Substitutions in a minibinder against a DRTGG domain-containing protein

The target is a DRTGG domain-containing protein from a Spirochaetales bacterium, or possibly one domain of it.

Target sequence: MGVKITLQKVLETLEAESLIPDAPLERTLEYACASDLMSDVLTFSRPKSILLTGLVTPQTVRTAEVADLLAVCFVFGKEPTGETIRLAKETGIPLFRTPYSLFTASGMLYALGITSCRDSK

Starting binder sequence: HLSQEERDAEIEERIKDPKEKLYELMEEAEKADKKEQKKLEKEMEKILKGMSFEELLFFFDHGFYPYYNEHVNKGADAMFRVIARVIREKAAQQ

All structures and binding outcomes described here are computational predictions, and none comes from an assay.

1. The first step combines two binder substitutions, L57K in helix 3 and K90R in helix 4. L57 only grazes target S39 and T43, and K90 has no stable target contact. The variant is predicted to bind better and becomes the parent for the next step. K57 rests against target S39, R90 makes no lasting contact, and the backbone of binder F60 gains a hydrogen bond to target Q59. Lysine may suit this polar edge better than leucine, but neither substitution is tested alone.

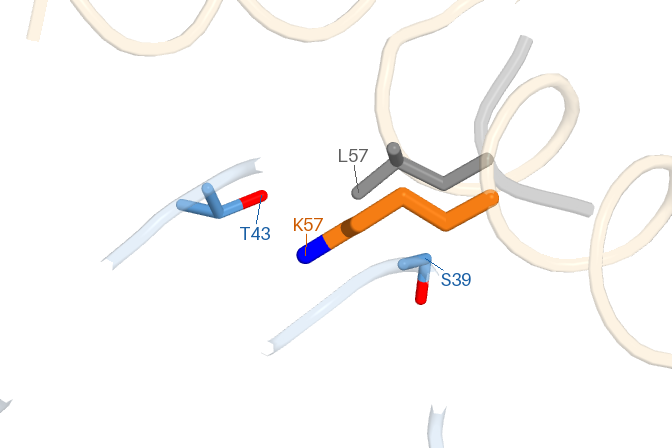
L57K beside target S39 and T43, with the old side chain in gray, the new one in orange and target residues in blue. Only one of the repeated predictions is pictured each time, with dashes for its possible hydrogen bonds; the text goes by what most predictions agree on, which may be fewer bonds.

2. F80L replaces a helix 4 ring that lies against target Q59, R62, T63 and V66. Predicted binding improves, and L80 is carried forward. Leucine keeps these contacts except T63, while binder F60 loses touch with target Q59. A smaller hydrophobic side chain may fit more easily, though the contacts alone do not explain the gain.

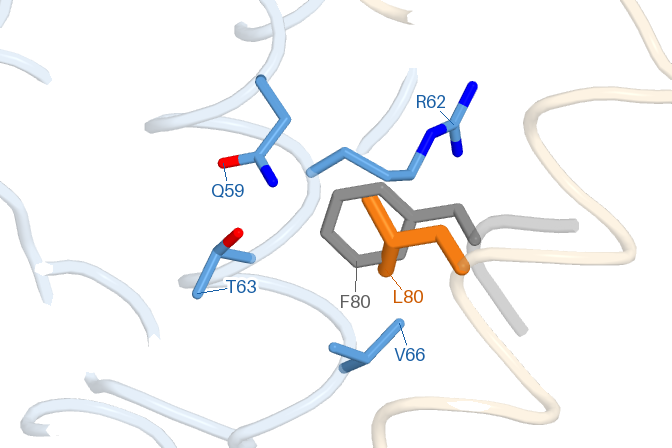
F80L with target Q59, R62, T63 and V66.

3. D61W changes a helix 3 aspartate that touches target L37 and S39 and hydrogen-bonds to both the backbone and side chain of S39. The variant is predicted to bind far worse than the parent. No reliable binding pose emerges. The small carboxylate probably anchors the helix by accepting hydrogen bonds, which a bulky indole cannot do in its place.

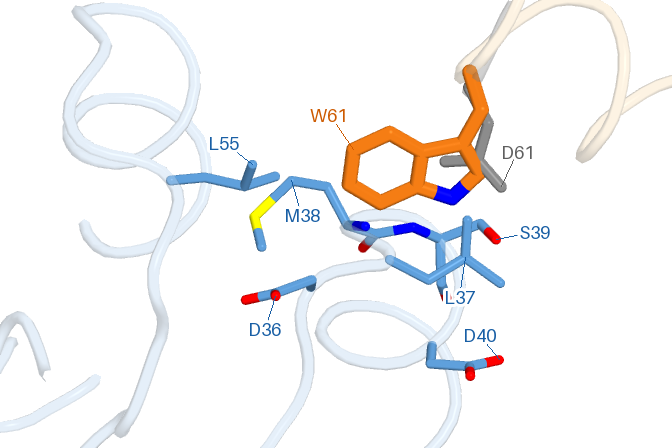
D61W overlaid on the parent's pose, with target D36, L37, M38, S39, D40 and L55.

4. F60K and F64L alter helix 3, where F60 sits against target M38, S39 and L42, and F64 brushes target Q59. Binding is predicted to be far worse. The binder shifts, with K60 touching target L42 and hydrogen-bonding to T43 and the S39 backbone, while L64 has no stable contact. Binder D61 loses its own bond to that backbone. A charge on a largely hydrophobic patch is a plausible cause, although F64L may contribute.

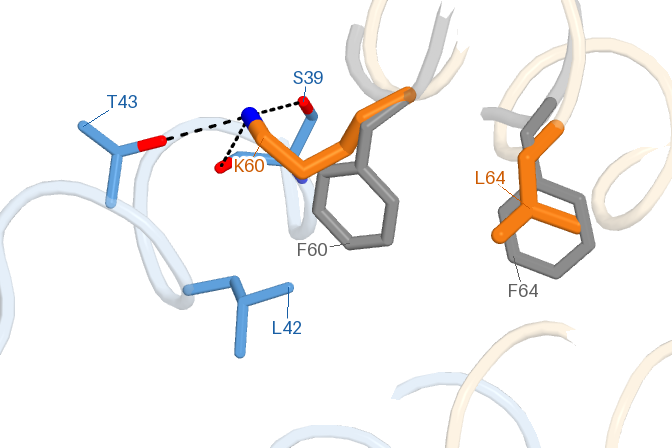
F60K and F64L, with the parent overlaid on the new pose beside target S39, L42 and T43.

5. Y68W enlarges a helix 3 residue that lies across target P58, Q59 and R62 and hydrogen-bonds to R62. This design is predicted to bind worse. W68 only skims target Q59, and binder N69 loses its hydrogen bonds to target T57 and the Q59 backbone. Other bonds form nearby, but apparently do not make up for the poorly seated ring.

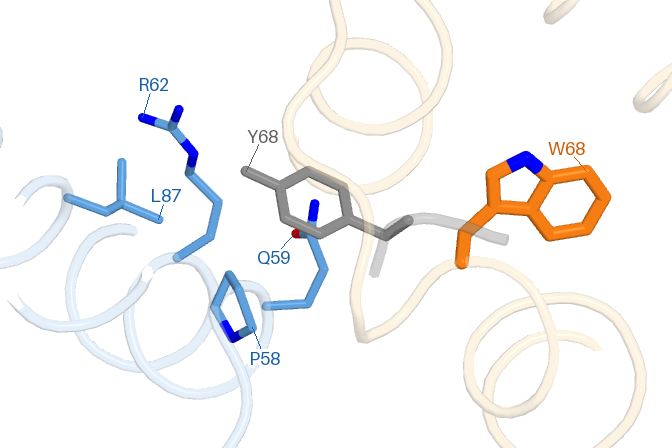
Y68W with target P58, Q59, R62 and L87.

6. N69Q lengthens a helix 3 amide that hydrogen-bonds to target T57 and the backbone of Q59. The prediction is for worse binding. Q69 touches target Q59 but makes neither bond, and binder Y68 and V72 lose contact with target P58. The extra methylene likely carries the amide past its partners.

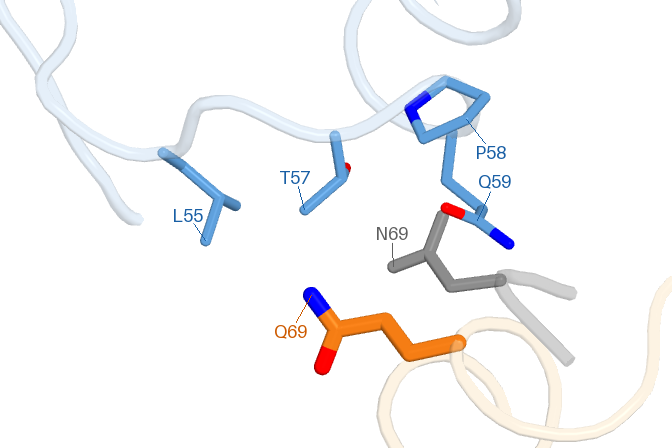
N69Q with target L55, T57, P58 and Q59.

7. F60W and A84W place a tryptophan in each of helices 3 and 4. In the parent, F60 contacts target M38, S39 and L42, and A84 contacts target L42 and V66. The pair is predicted to bind far worse. The binder cannot be placed with confidence, perhaps because the two large rings crowd the surface around target L42.

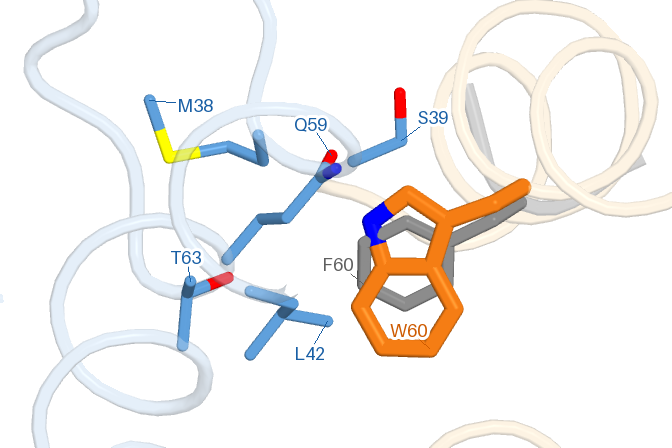
F60W with target M38, S39, L42, Q59 and T63.

8. A84S and A91Y change two helix 4 alanines, the first facing target L42 and V66 and the second target T43. Predicted binding is far worse than the parent's. S84 keeps only L42, while Y91 adds target F44. Farther away, binder N69 loses both hydrogen bonds and V72 leaves target P58. Added polarity at 84 or bulk at 91 could unseat the binder, and this step cannot separate them.

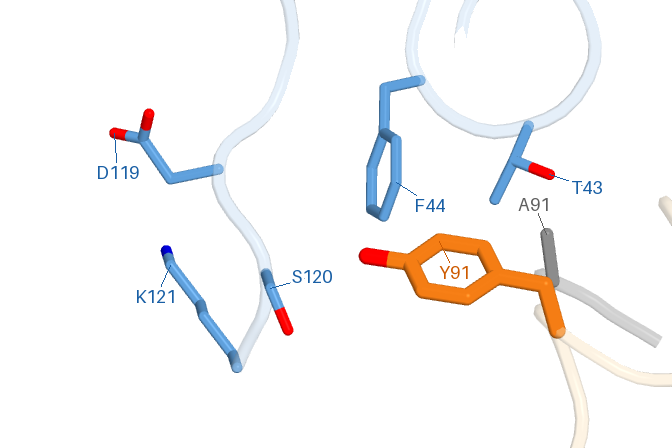
A91Y with target T43, F44, D119, S120 and K121.

9. F53W in helix 3 is paired with R88K in helix 4. F53 grazes target T43, whereas R88 lies against target L42 and hydrogen-bonds to its backbone and to S45. The variant is predicted to bind far worse. W53 remains marginal, and K88 trades the arginine's contacts for a bond to the target V66 backbone. Losing L42 may matter, but an effect of W53 cannot be excluded.

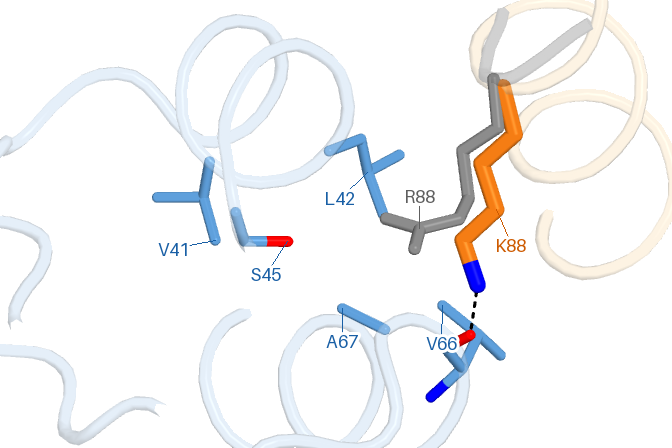
R88K with target V41, L42, S45, V66 and A67.

10. Y68F removes the hydroxyl from the tyrosine that covers target P58, Q59 and R62 and hydrogen-bonds to R62. Far worse binding is predicted. F68 retains only packing against R62, and binder N69 loses its bonds to target T57 and Q59. Together with Y68W, this suggests that tyrosine's shape and hydroxyl position both its own ring and its neighbour.

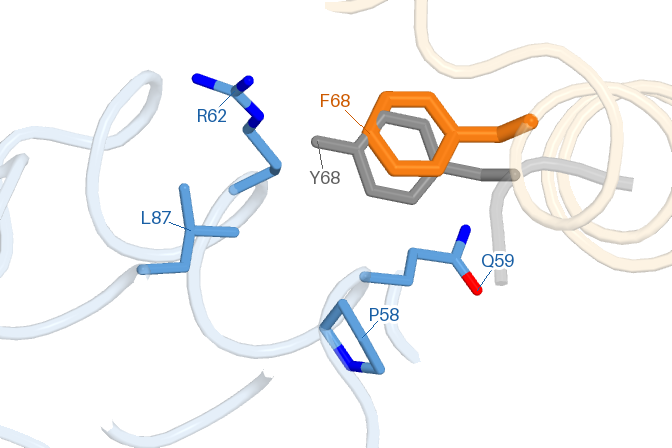
Y68F with target P58, Q59, R62 and L87.

11. F53N puts a small polar residue in place of the helix 3 ring that brushes target T43. The design is predicted to bind worse. N53 has no stable target contact, while binder I87 now reaches T43. These small changes offer no clear explanation.

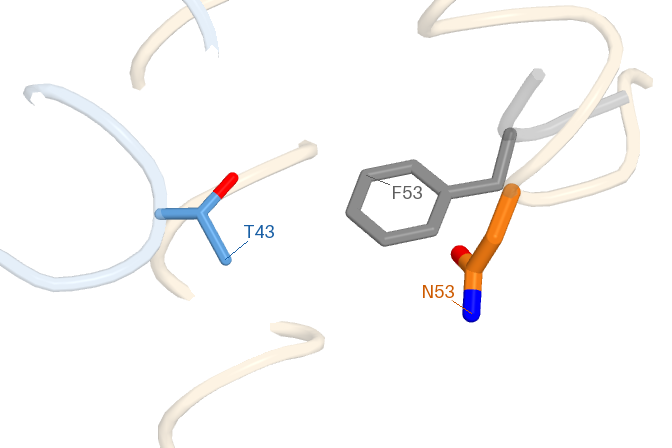
F53N with target T43.

12. D77E extends the helix 4 carboxylate that forms a salt bridge with target R62. Predicted binding worsens. The bridge survives, but binder N69 loses its bond to target T57 and binder V72 separates from target P58. Accommodating the longer side chain may nudge the neighbouring interface out of place.

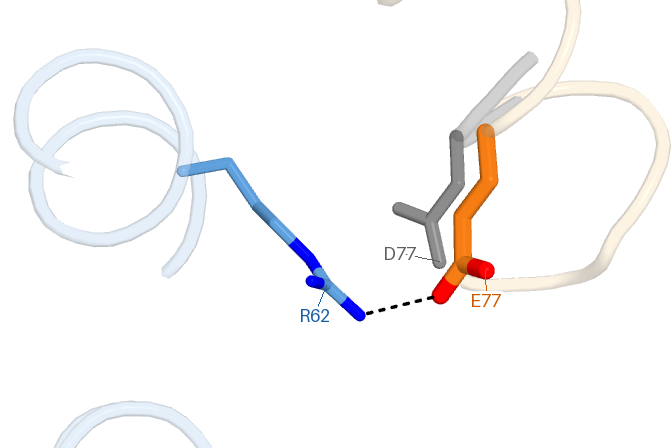
D77E with target R62.

13. D61Y replaces the aspartate that touches target L37 and hydrogen-bonds to S39. This variant is predicted to bind far worse. As with tryptophan, no dependable pose is found, supporting the inference that the site needs a compact hydrogen-bond acceptor.

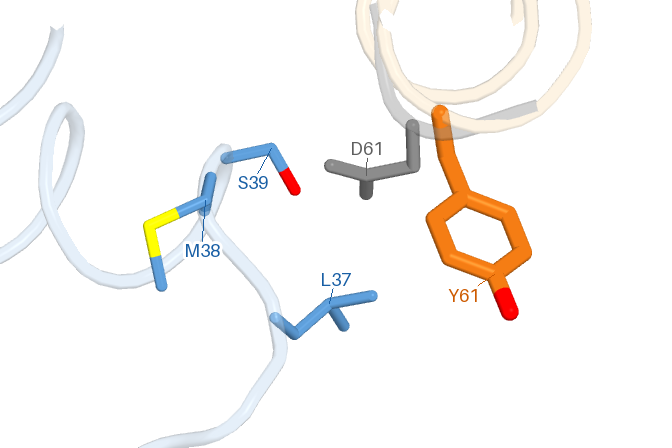
D61Y overlaid on the parent's pose, with target L37, M38 and S39.

14. Y65G removes a helix 3 side chain that contacts target M38, L55 and Q59 and hydrogen-bonds to T57. The variant is predicted to bind far better and becomes the parent. G65 scarcely reaches target Q59, but binder F60 regains its packing and backbone hydrogen bond with that residue. Binder N69 gives up its bond to target T57. Despite its contacts, the tyrosine may have kept the helix from settling around Q59.

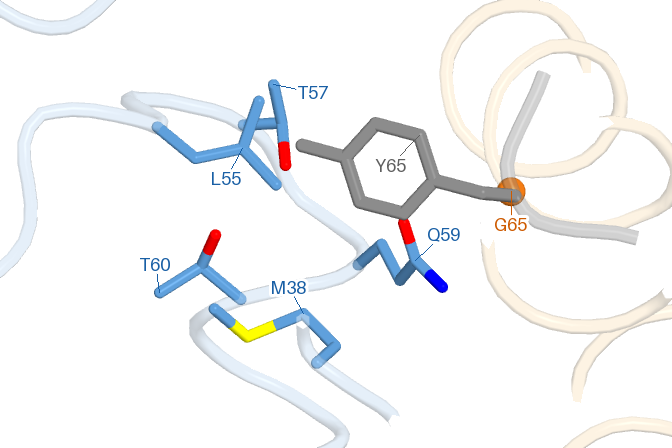
Y65G with target M38, L55, T57, Q59 and T60.

15. R88Y changes a helix 4 arginine that, in this parent, rests on target L42 and hydrogen-bonds to the V66 backbone. Predicted binding is about the same, and the parent keeps R88. Y88 preserves both interactions and also packs against V66, suggesting that reach and a hydrogen-bond donor matter more here than charge.

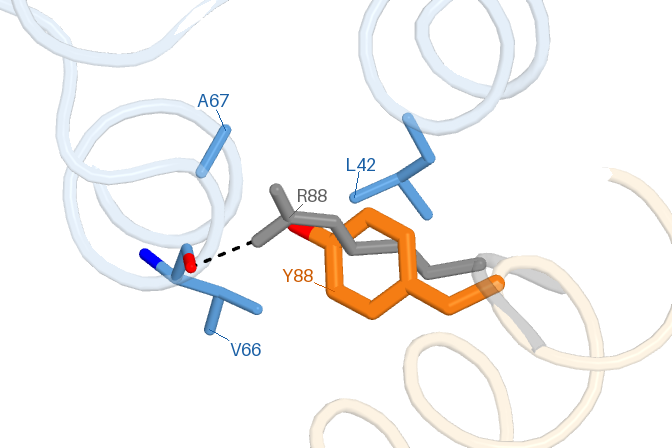
R88Y with target L42, V66 and A67.

16. N69V in helix 3 accompanies I87V in helix 4. N69 touches target T57 and P58 and bonds to the Q59 backbone, while I87 sits on target L42. The pair is predicted to bind worse. V69 keeps only T57, and although V87 still meets L42, binder R88 no longer does. Loss of the backbone bond, also seen with N69Q, is a likely factor, but the shorter residue at 87 may add to it.

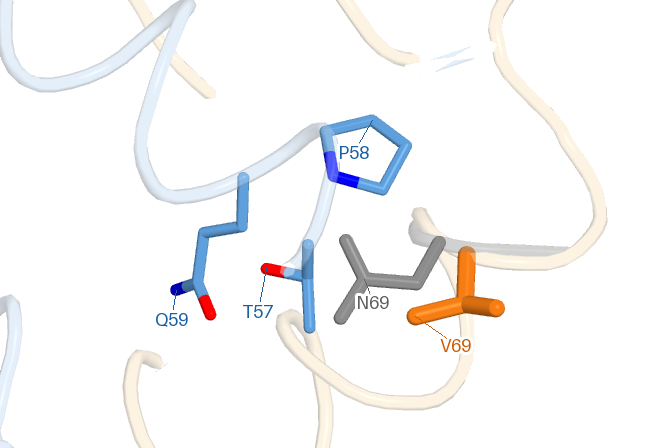
N69V with target T57, P58 and Q59.

17. F60W, now alone, enlarges the ring lying against target M38, S39, L42 and Q59. Binding is predicted to be worse. W60 keeps those contacts and the backbone bond to Q59, while binder R88 moves its hydrogen bond from the backbone of target V66 to that of L42. The indole may fit less comfortably, though no lost contact at position 60 shows this.

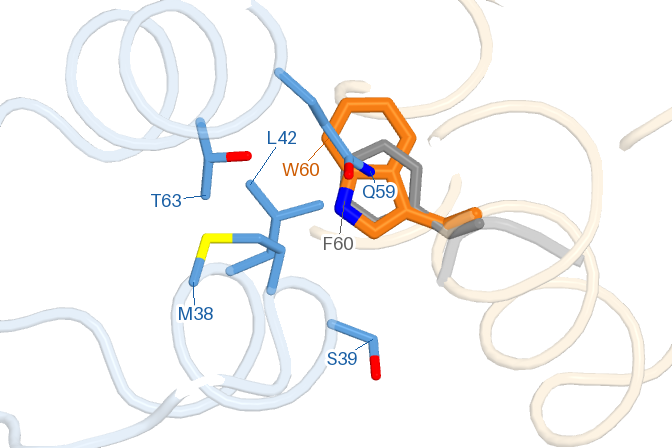
F60W as a single substitution, with target M38, S39, L42, Q59 and T63.

18. A84P replaces the helix 4 alanine that meets target L42 and V66. The variant is predicted to bind worse. P84 touches both, but binder F60 no longer packs against target Q59. Proline lacks the backbone NH used in helical hydrogen bonding and may distort the helix.

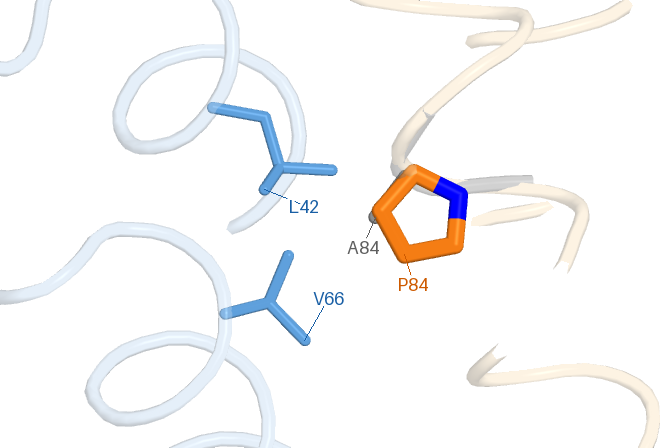
A84P with target L42 and V66.

19. A84D introduces a carboxylate at the same alanine, against target L42 and V66. Predicted binding is again worse. D84 keeps both contacts and binder L80 gains one with target V66, but binder R88 loses its packing on L42. Partly burying a charge against two hydrophobic side chains is probably costly.

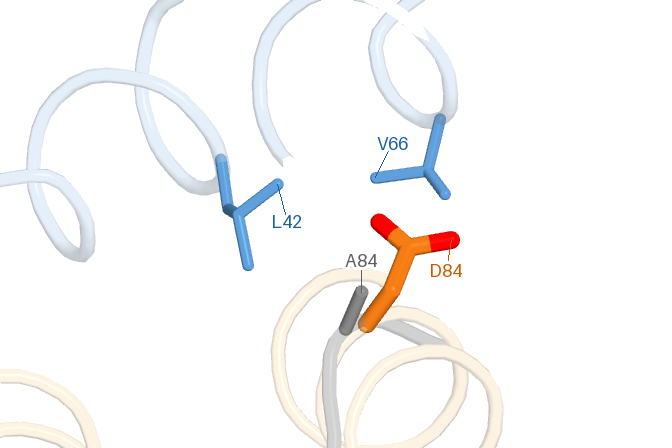
A84D with target L42 and V66.

The best design is the parent from step 14, which carries L57K, Y65G, F80L and K90R. It is predicted to bind far better than the starting binder, and its interface is modelled with confidence.

Final binder sequence: HLSQEERDAEIEERIKDPKEKLYELMEEAEKADKKEQKKLEKEMEKILKGMSFEELKFFFDHGFGPYYNEHVNKGADAMLRVIARVIRERAAQQ

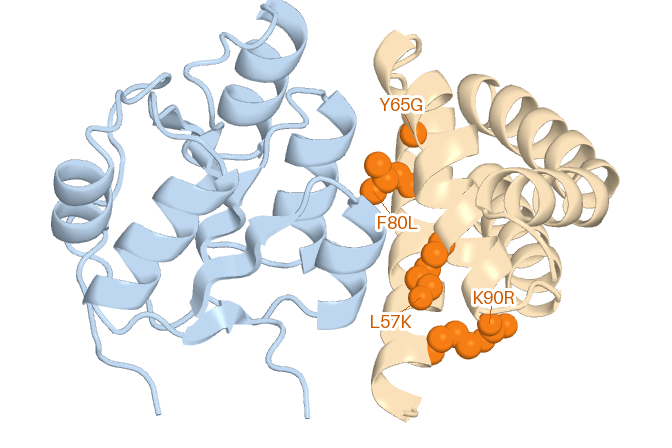
The whole final complex, with the target in pale blue, the binder in pale orange and side chains that differ from the start as orange spheres.

The predictions favor a binder whose helices 3 and 4 present polar groups of closely matched length. Binder D61 hydrogen-bonds to target S39 and the M38 and S39 backbone, and binder N69 to the target Q59 backbone. Binder Y68 and D77 hold target R62 through a hydrogen bond and a salt bridge. Even conservative substitutions at 68, 69 and 77 weaken predicted binding.

Around target M38, L42 and V66, the predictions favor phenylalanine at binder position 60, alanine at 84 and a long hydrogen-bond donor, arginine or tyrosine, at 88. They prefer leucine to phenylalanine at 80 and, by a large margin, glycine to tyrosine at 65, so more contact does not always mean better predicted binding. Binder K57 and R90 are supported only as a pair, and I87 and A91 are retained without being tested singly. The changes to avoid, on these predictions, are aromatic rings at 61, tryptophan at 60, proline or aspartate at 84, and asparagine at 53.